The binder covers a patch of the target, ubiquitin-related modifier 1 homolog, where leucines on neighbouring strands lie beside a loop carrying aspartates and an isoleucine. Two helices of the 82-residue binder lie across this surface and reach toward the target's tail. All structures and binding outcomes here come from computation, not from measurement.

Target sequence: MVWVYLQFSGGLETLFDNVKSHKVDIPSKKPDRTTVKSVVSYIQKKMLKKNPEMFLKGKELRPGILVLINDIDWELGGKEECIVESNDVVLFLSTLHGG

Starting binder: SEERIRELERIARALEREARAYRRFAETLQRLIEEQERFGDGSPESRETLEILRRAYEKNLEYERRTKEKIREVRRMIRALQ

The two are predicted to dock like this:
């Protein structure tokens, strides 16, 4: 089991009752292989109640959402395959491009 | 040995890719900061978004710098083995 801090900003917090930071335990069969994909699946199944389309397009994150792991772009770690470790901060930020 | 030099060259190339990734993301963050400054409404939420973007911008520039320093060290090691 891997615990992380999930943070939501840029309007995404409204999907979670305006709670911006969540300490969660991510179920994992192989803790050394817990990924952002695991985190997104957890959010979809356990945390999203209303308006899931503001966060997901199908099973993937909606385009336009930044994913930062300890302030570093998730692309560097392989996007959905990026490994997360306990005490990581995974931030999801929706930005407005041109209004 | 020649194997050691080849290993160090692979490490240098990986570090170069990493440094470029930090720089590219910092440039993306800079653009997003400018957009937020133009279109933000000055609300606490808008200011928080700017704080997040600026913190990430500074960290990615710091990591680029540290990675470039590691590249220089690796290249010095290669020269010492040649």
């Amino acid at each position: 089991m891997v615990w992380v801090y999930l943070q939501f900003s840029g309007g995404l917090e409204t999907l979670f009752d305006n709670v911006k930071s969540h300490k969660v335990d991510i179920p994992s069969k192989k803790p050394d292989r817990t990924t952002v994909k695991s985190v997104v699946s957890y959010i979809q199944k356990k945390m999203l109640k209303k308006n899931p389309e503001m966060f997901l397009k199908g099973k993937e994150l909606r385009p336009g959402i930044l994913v930062l792991i300890n302030d570093i772009d998730w692309e560097l770690g392989g996007k959905e395959e990026c490994i997360v470790e306990s005490n990581d901060v995974v931030l999801f930020l929706s930005t407005l491009h041109g209004g | 040995s020649e194997e050691r030099i080849r290993e160090l060259e692979r490490i240098a190339r990986a570090l170069e890719r990493e440094a470029r990734a930090y720089r590219r993301f910092a440039e993306t963050l800079q653009r997003l900061i400018e957009e937020q400054e133009r279109f933000g409404d000055g609300s606490p939420e808008s200011r928080e978004t700017l704080e997040i973007l600026r913190r990430a911008y500074e960290k990615n520039l710091e990591y680029e710098r540290r990675t470039k320093e590691k590249i220089r060290e690796v290249r010095r090691m290669i020269r010492a083995l040649q």

Every substitution is in the binder. Each variant is built on and compared with the current lead, initially the starting design.

## Variant 1: Ala21 and Phe39

What does A21G/F39M do in helix 1, where Ala21 grazes target Leu76 and Phe39 has no steady contact? The modelled interaction is essentially unchanged, so the starting design stays the lead. Gly21 still grazes Leu76 and Met39 only brushes target Gly99, suggesting that both are peripheral.

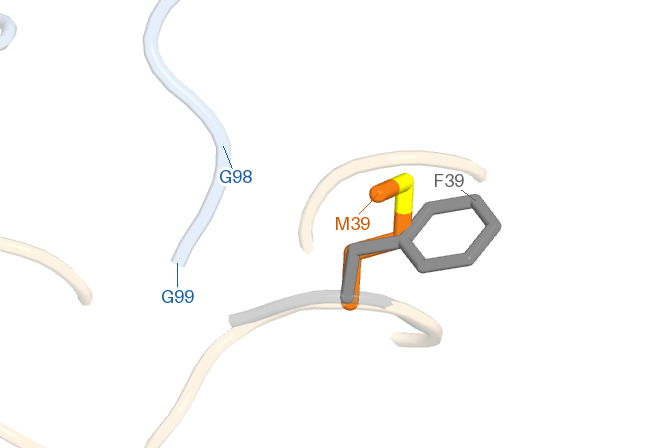
F39M near target Gly98 and Gly99, with the old side chain gray, the new one orange and target residues blue. Each close-up shows one of several predicted models, with close polar atoms joined by dashes; the text goes by what most predictions agree on, which may be fewer bonds.

## Variant 2: Lys59

Lys59, in helix 2, lies against target Asp71 and Ile72 and forms a salt bridge with Asp71. What follows from K59E? The modelled interaction gets much weaker, and no reliable binding arrangement emerges. Glutamate probably replaces attraction to Asp71 with repulsion.

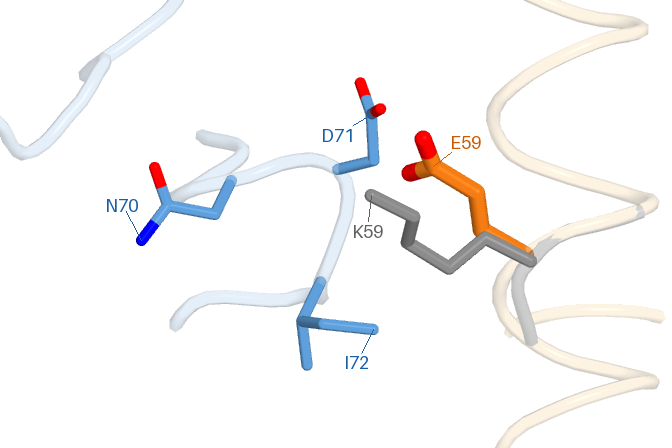
K59E laid onto the earlier pose, beside target Asn70, Asp71 and Ile72.

## Variant 3: Glu18 and Arg31

How does E18L/R31Q fare, given that Glu18 rests on target Leu76 and Arg31 has no lasting contact? It weakens the modelled interaction. Neither new residue holds a contact, and binder Leu32 leaves target Leu66. Helix 1 may shift, though either substitution could be responsible.

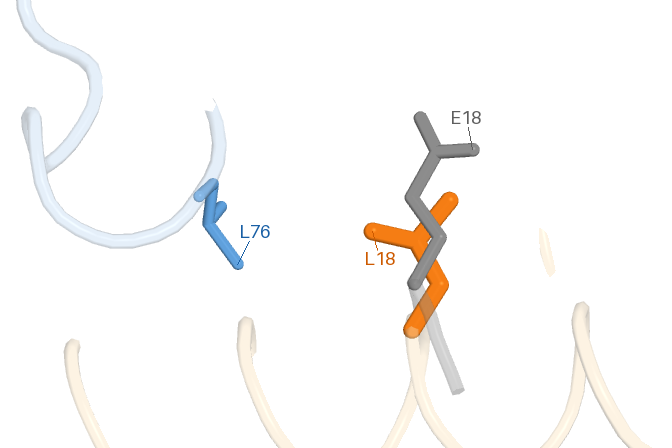
E18L beside target Leu76.

## Variant 4: Glu35 and Leu53

Glu35 hydrogen-bonds to target His97, and Leu53 sits on target Leu93. What happens with E35K/L53R? The modelled interaction gets weaker. The binder docks differently, with neither new residue steadily engaged. Arginine seems a poor partner for a leucine surface, but its effect is not isolated.

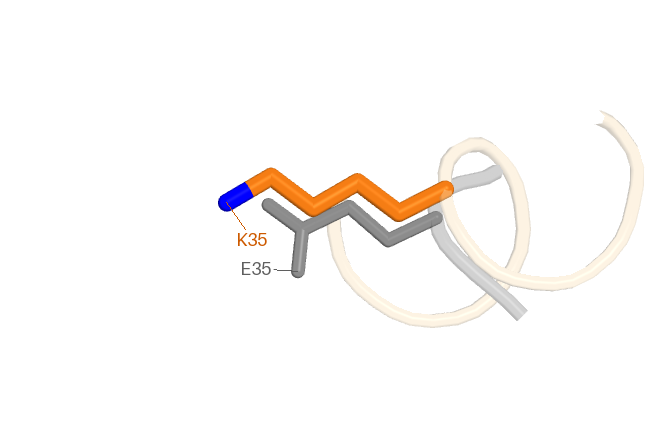
E35K with the old binder laid onto the new pose, and no target residue near enough to draw.

## Variant 5: Phe25 and Lys59

What about F25L/K59L, replacing a ring that lies on target Leu68 and Asp73 and the lysine paired with target Asp71? The modelled interaction becomes far weaker, with no dependable pose. Reduced packing, the missing positive charge or both could account for it.

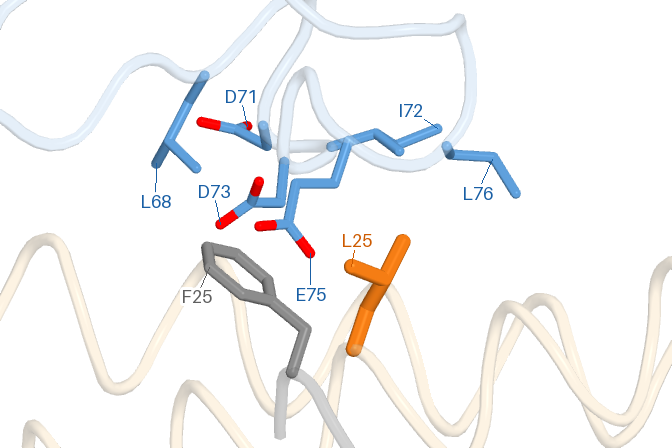
F25L amid target Leu68, Asp71, Ile72, Asp73, Glu75 and Leu76.

## Variant 6: Asn60

Asn60 hydrogen-bonds to the backbone of target Asp71. How does N60R compare? It greatly weakens the modelled interaction and leaves the binder's placement uncertain. Although the loop is acidic, arginine is probably too long for a site where a short amide meets the backbone.

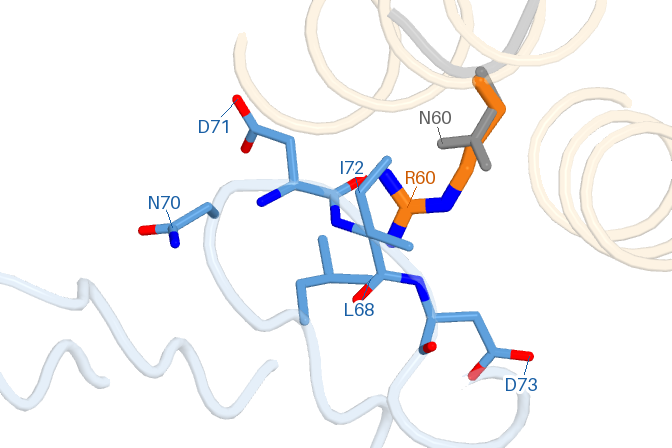
N60R laid onto the earlier pose, near target Leu68 and the loop from Asn70 to Asp73.

## Variant 7: Phe25 and Leu53

What comes of F25L/L53F, exchanging the side chains that cover target Leu68 and Asp73, and target Leu93, respectively? A much weaker modelled interaction results, without a trustworthy pose. Both sites stay hydrophobic, so shape probably matters. F25L has now appeared in two large losses, but never alone.

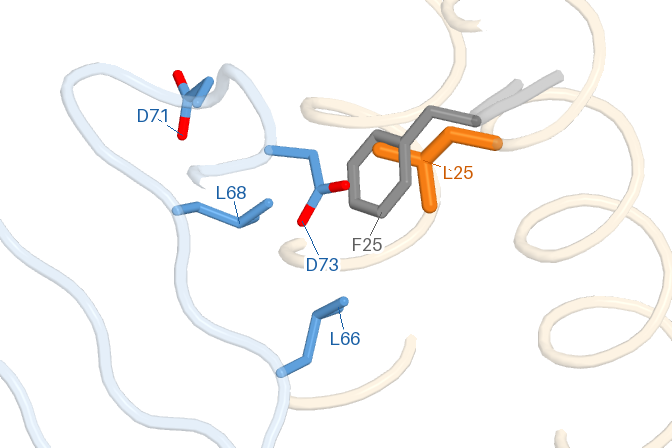
F25L near target Leu66, Leu68, Asp71 and Asp73.

## Variant 8: Arg55 and Tyr63

Arg55 both leans on and pairs with target Asp71, while Tyr63 covers target Ile72. What does R55K/Y63N change? The modelled interaction gets weaker. Lys55 keeps the salt bridge, but Asn63 hardly reaches Ile72, and binder Ile52 leaves target Leu91. Losing the ring is a plausible cause, though lysine may contribute.

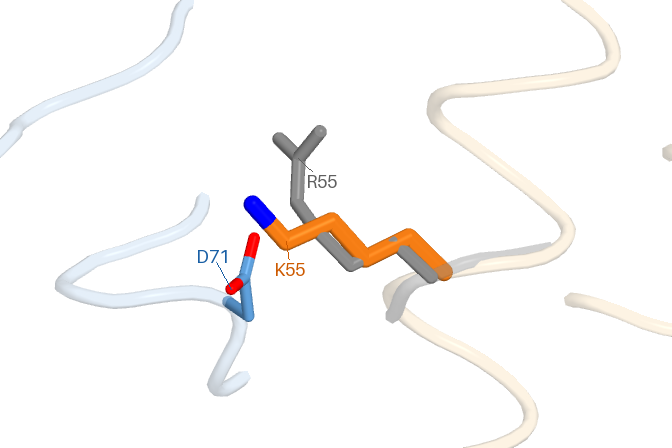
R55K beside target Asp71.

## Variant 9: Ile52 and Tyr63

How does I52N/Y63N fare, with Ile52 resting on target Leu91 and Tyr63 on target Ile72? The modelled interaction weakens sharply, and no convincing pose remains. Two small polar amides presumably leave these hydrophobic residues poorly covered.

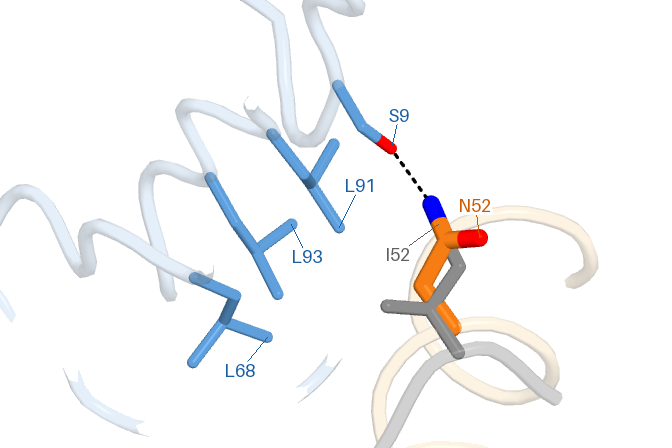
I52N near target Ser9, Leu68, Leu91 and Leu93.

## Variant 10: Glu35

What does E35N do to the glutamate that hydrogen-bonds to target His97? The modelled interaction holds about level. Asn35 only skims target Leu96 and His97, while binder Phe25 gains contact with target Leu66. The hydrogen bond appears dispensable here.

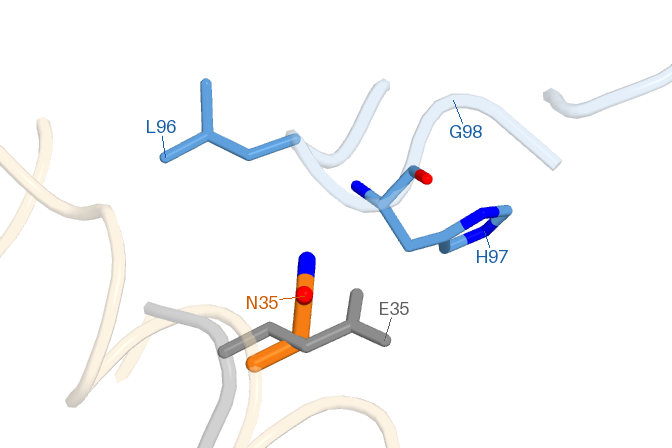
E35N beside target Leu96, His97 and Gly98.

## Variant 11: Glu18 and Ala56

Glu18 lies on target Leu76, and Ala56 just brushes target Leu68 and Asp71. What is the effect of E18W/A56T? The modelled interaction gets weaker. Thr56 settles on Leu68, but Trp18 merely grazes Leu76. Binder Tyr22, Ile52 and Arg55 lose packing against target Ile72, Leu91 and Asp71, respectively, so either substitution may be unsettling the fit.

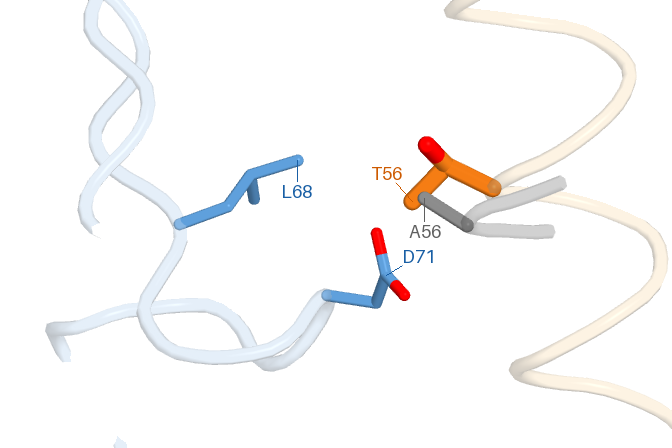
A56T near target Leu68 and Asp71.

## Variant 12: Leu29 and Thr49

What happens with L29N/T49L, where Leu29 has no steady target contact and Thr49 touches target Leu93? The modelled interaction is far weaker, and the docking is unresolved. Leu49 might crowd the target, or Asn29 might destabilize the binder's helices; the contacts cannot say which.

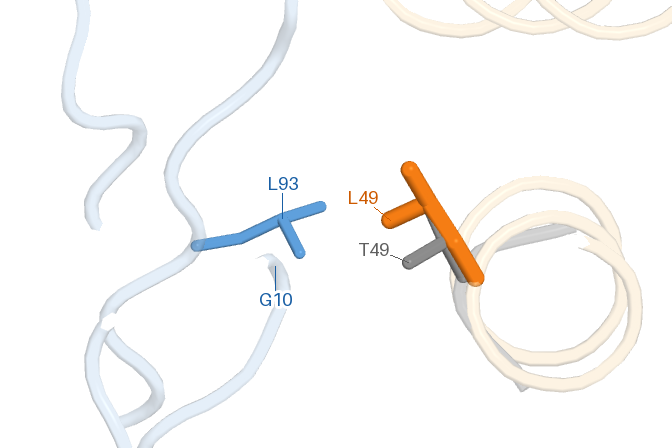
T49L laid onto the earlier pose, near target Gly10 and Leu93.

## Variant 13: Phe25

Phe25 lies on target Leu68 and Asp73. What does the added hydroxyl of F25Y do? It makes the modelled interaction weaker. Tyr25 leaves Leu68 and lies against target Asp73, Glu75 and Leu76. Binder Ala56 gains contact with Leu68, but binder Leu32 leaves target Leu66 and Asn60 loses its backbone hydrogen bond. The hydroxyl probably draws the ring toward more polar surroundings.

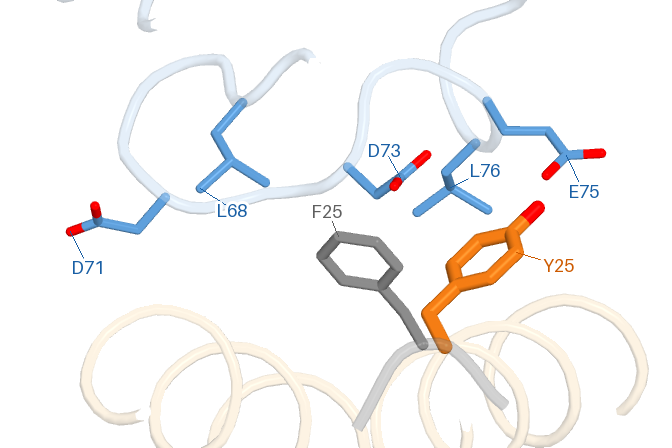
F25Y amid target Leu68, Asp71, Asp73, Glu75 and Leu76.

## Variant 14: Phe25 and Glu35

And F25Y/E35A, which changes that same ring along with the glutamate bonded to target His97? The modelled interaction gets much weaker. The rearrangement of variant 13 recurs, and Ala35 only grazes target Leu96. Position 35 may matter more once the ring is displaced.

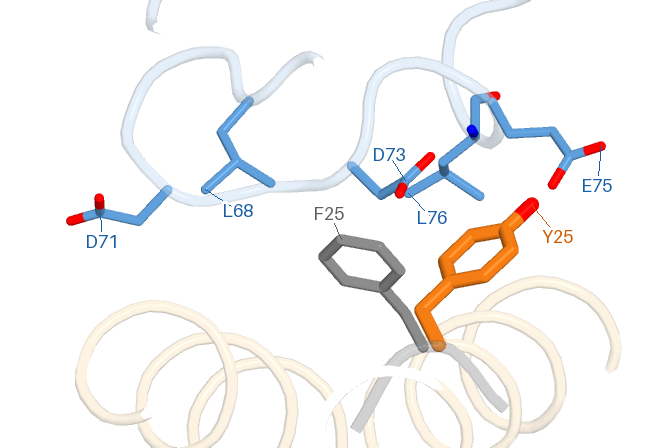
F25Y, in the double variant, near target Leu68, Asp71, Asp73, Glu75 and Leu76.

## Variant 15: Glu18 and Glu35

How does E18D/E35Q affect the glutamates that meet target Leu76 and His97, respectively? There is little change in the modelled interaction, and the starting design remains the lead. Asp18 skims Leu76, and Gln35 skims target Leu96 and His97. Neither original contact seems essential.

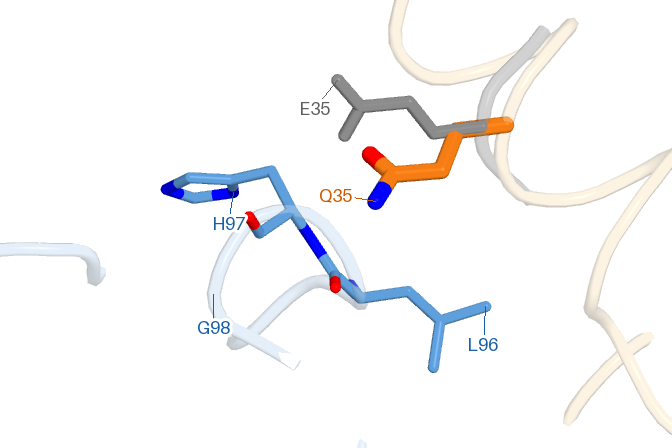
E35Q beside target Leu96, His97 and Gly98.

## Variant 16: Ala21 and Tyr63

Ala21 grazes target Leu76, and Tyr63 covers target Ile72. What does A21G/Y63F bring? The modelled interaction gets stronger, and this variant becomes the current lead. Gly21 and Phe63 keep those contacts, while binder Ile52 and Arg55 lose packing on target Leu91 and Asp71, respectively. A purely hydrophobic ring may suit Ile72, but the contacts do not explain the gain, and neither substitution is tested alone.

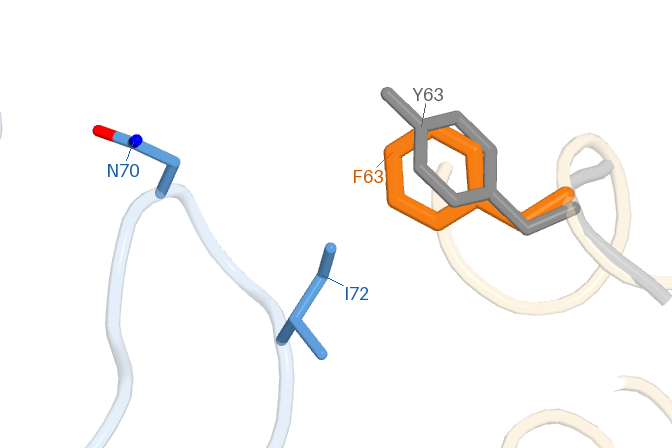
Y63F near target Asn70 and Ile72.

## Variant 17: Phe39 and Glu48

In the current lead, Phe39 brushes target His97, and Glu48 rests on target Lys20 and forms a salt bridge with it. What does F39Y/E48D do? It strengthens the modelled interaction, and both substitutions are carried forward. Tyr39 brushes target Leu96, while Asp48 keeps the salt bridge without the packing. The shorter acid may hold the charge pair with less flexibility, but the contacts give no clear reason.

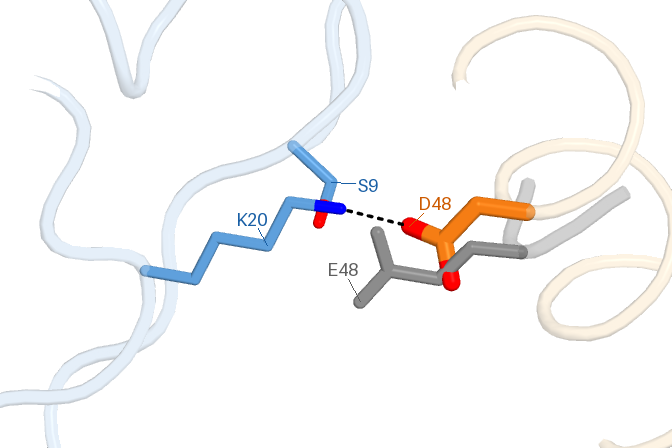
E48D near target Ser9 and Lys20.

## Variant 18: Glu35

Glu35 now lies against target Leu96 and His97, hydrogen-bonding to the latter. How does E35K fare alone? The modelled interaction stays about the same, so the current lead stands. Lys35 rests on His97 without the hydrogen bond. This tolerance points to L53R as the likelier problem in variant 4, although the backgrounds differ.

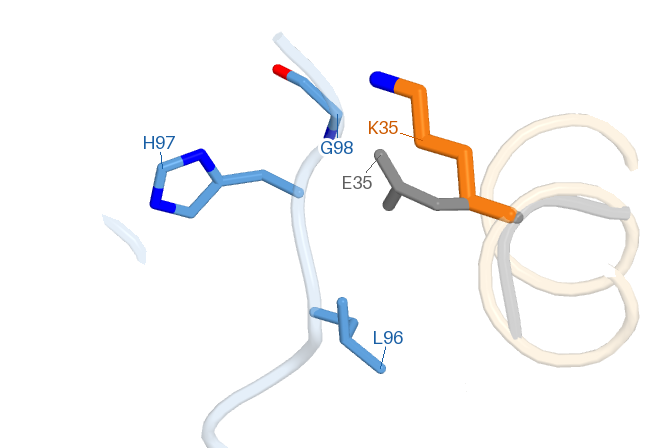
E35K beside target Leu96, His97 and Gly98.

## Variant 19: Ala56

What does A56L do where alanine only brushes target Leu68 and Asp71? The modelled interaction gets stronger, making this the current lead. Leu56 sits against both residues, while binder Lys59 stops packing on Asp71. Leucine probably fills space that alanine leaves open. Threonine also reaches Leu68 in variant 11, but E18W obscures its effect.

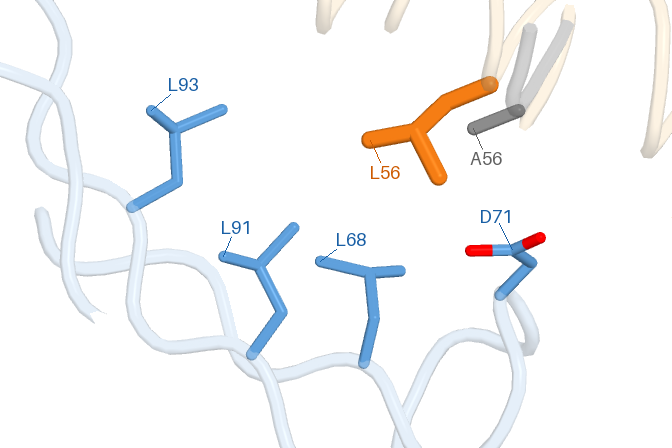
A56L among target Leu68, Asp71, Leu91 and Leu93.

## What the target wants

The best design is variant 19, carrying A21G/F39Y/E48D/A56L/Y63F. Its modelled interaction is much stronger than the starting design's, and its interface is predicted with confidence.

Final binder: SEERIRELERIARALEREARGYRRFAETLQRLIEEQERYGDGSPESRDTLEILRRLYEKNLEFERRTKEKIREVRRMIRALQ

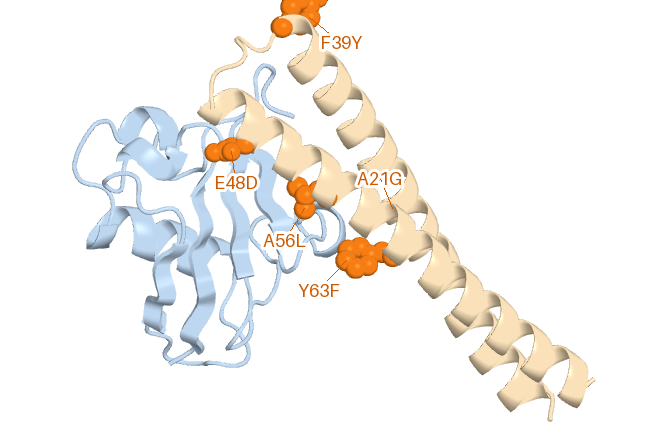
The final complex, with the target pale blue, the binder pale orange and side chains that differ from the start as orange spheres.

The predictions favor well-fitted hydrophobic cover for the target's leucines: binder Phe25 and Leu56 on Leu68, Leu32 on Leu66, and Leu53 on Leu93. They also favor aromatic rings at binder positions 22 and 63 over target Ile72, although position 22 is never varied.

Around target Asp71, they favor a positive residue at binder position 55, the short amide of Asn60 for the backbone, and keeping Lys59, even though it has no steady contact in the final model. An acid at binder position 48 pairs with target Lys20. Binder position 35 accepts several polar side chains.

The predictions argue against glutamate at binder position 59, arginine at 60 and tyrosine at 25. With less certainty, because the evidence comes from paired substitutions, they also disfavor leucine at 25 or 49, arginine or phenylalanine at 53, large hydrophobic residues at 18, and asparagine at 29, 52 or 63.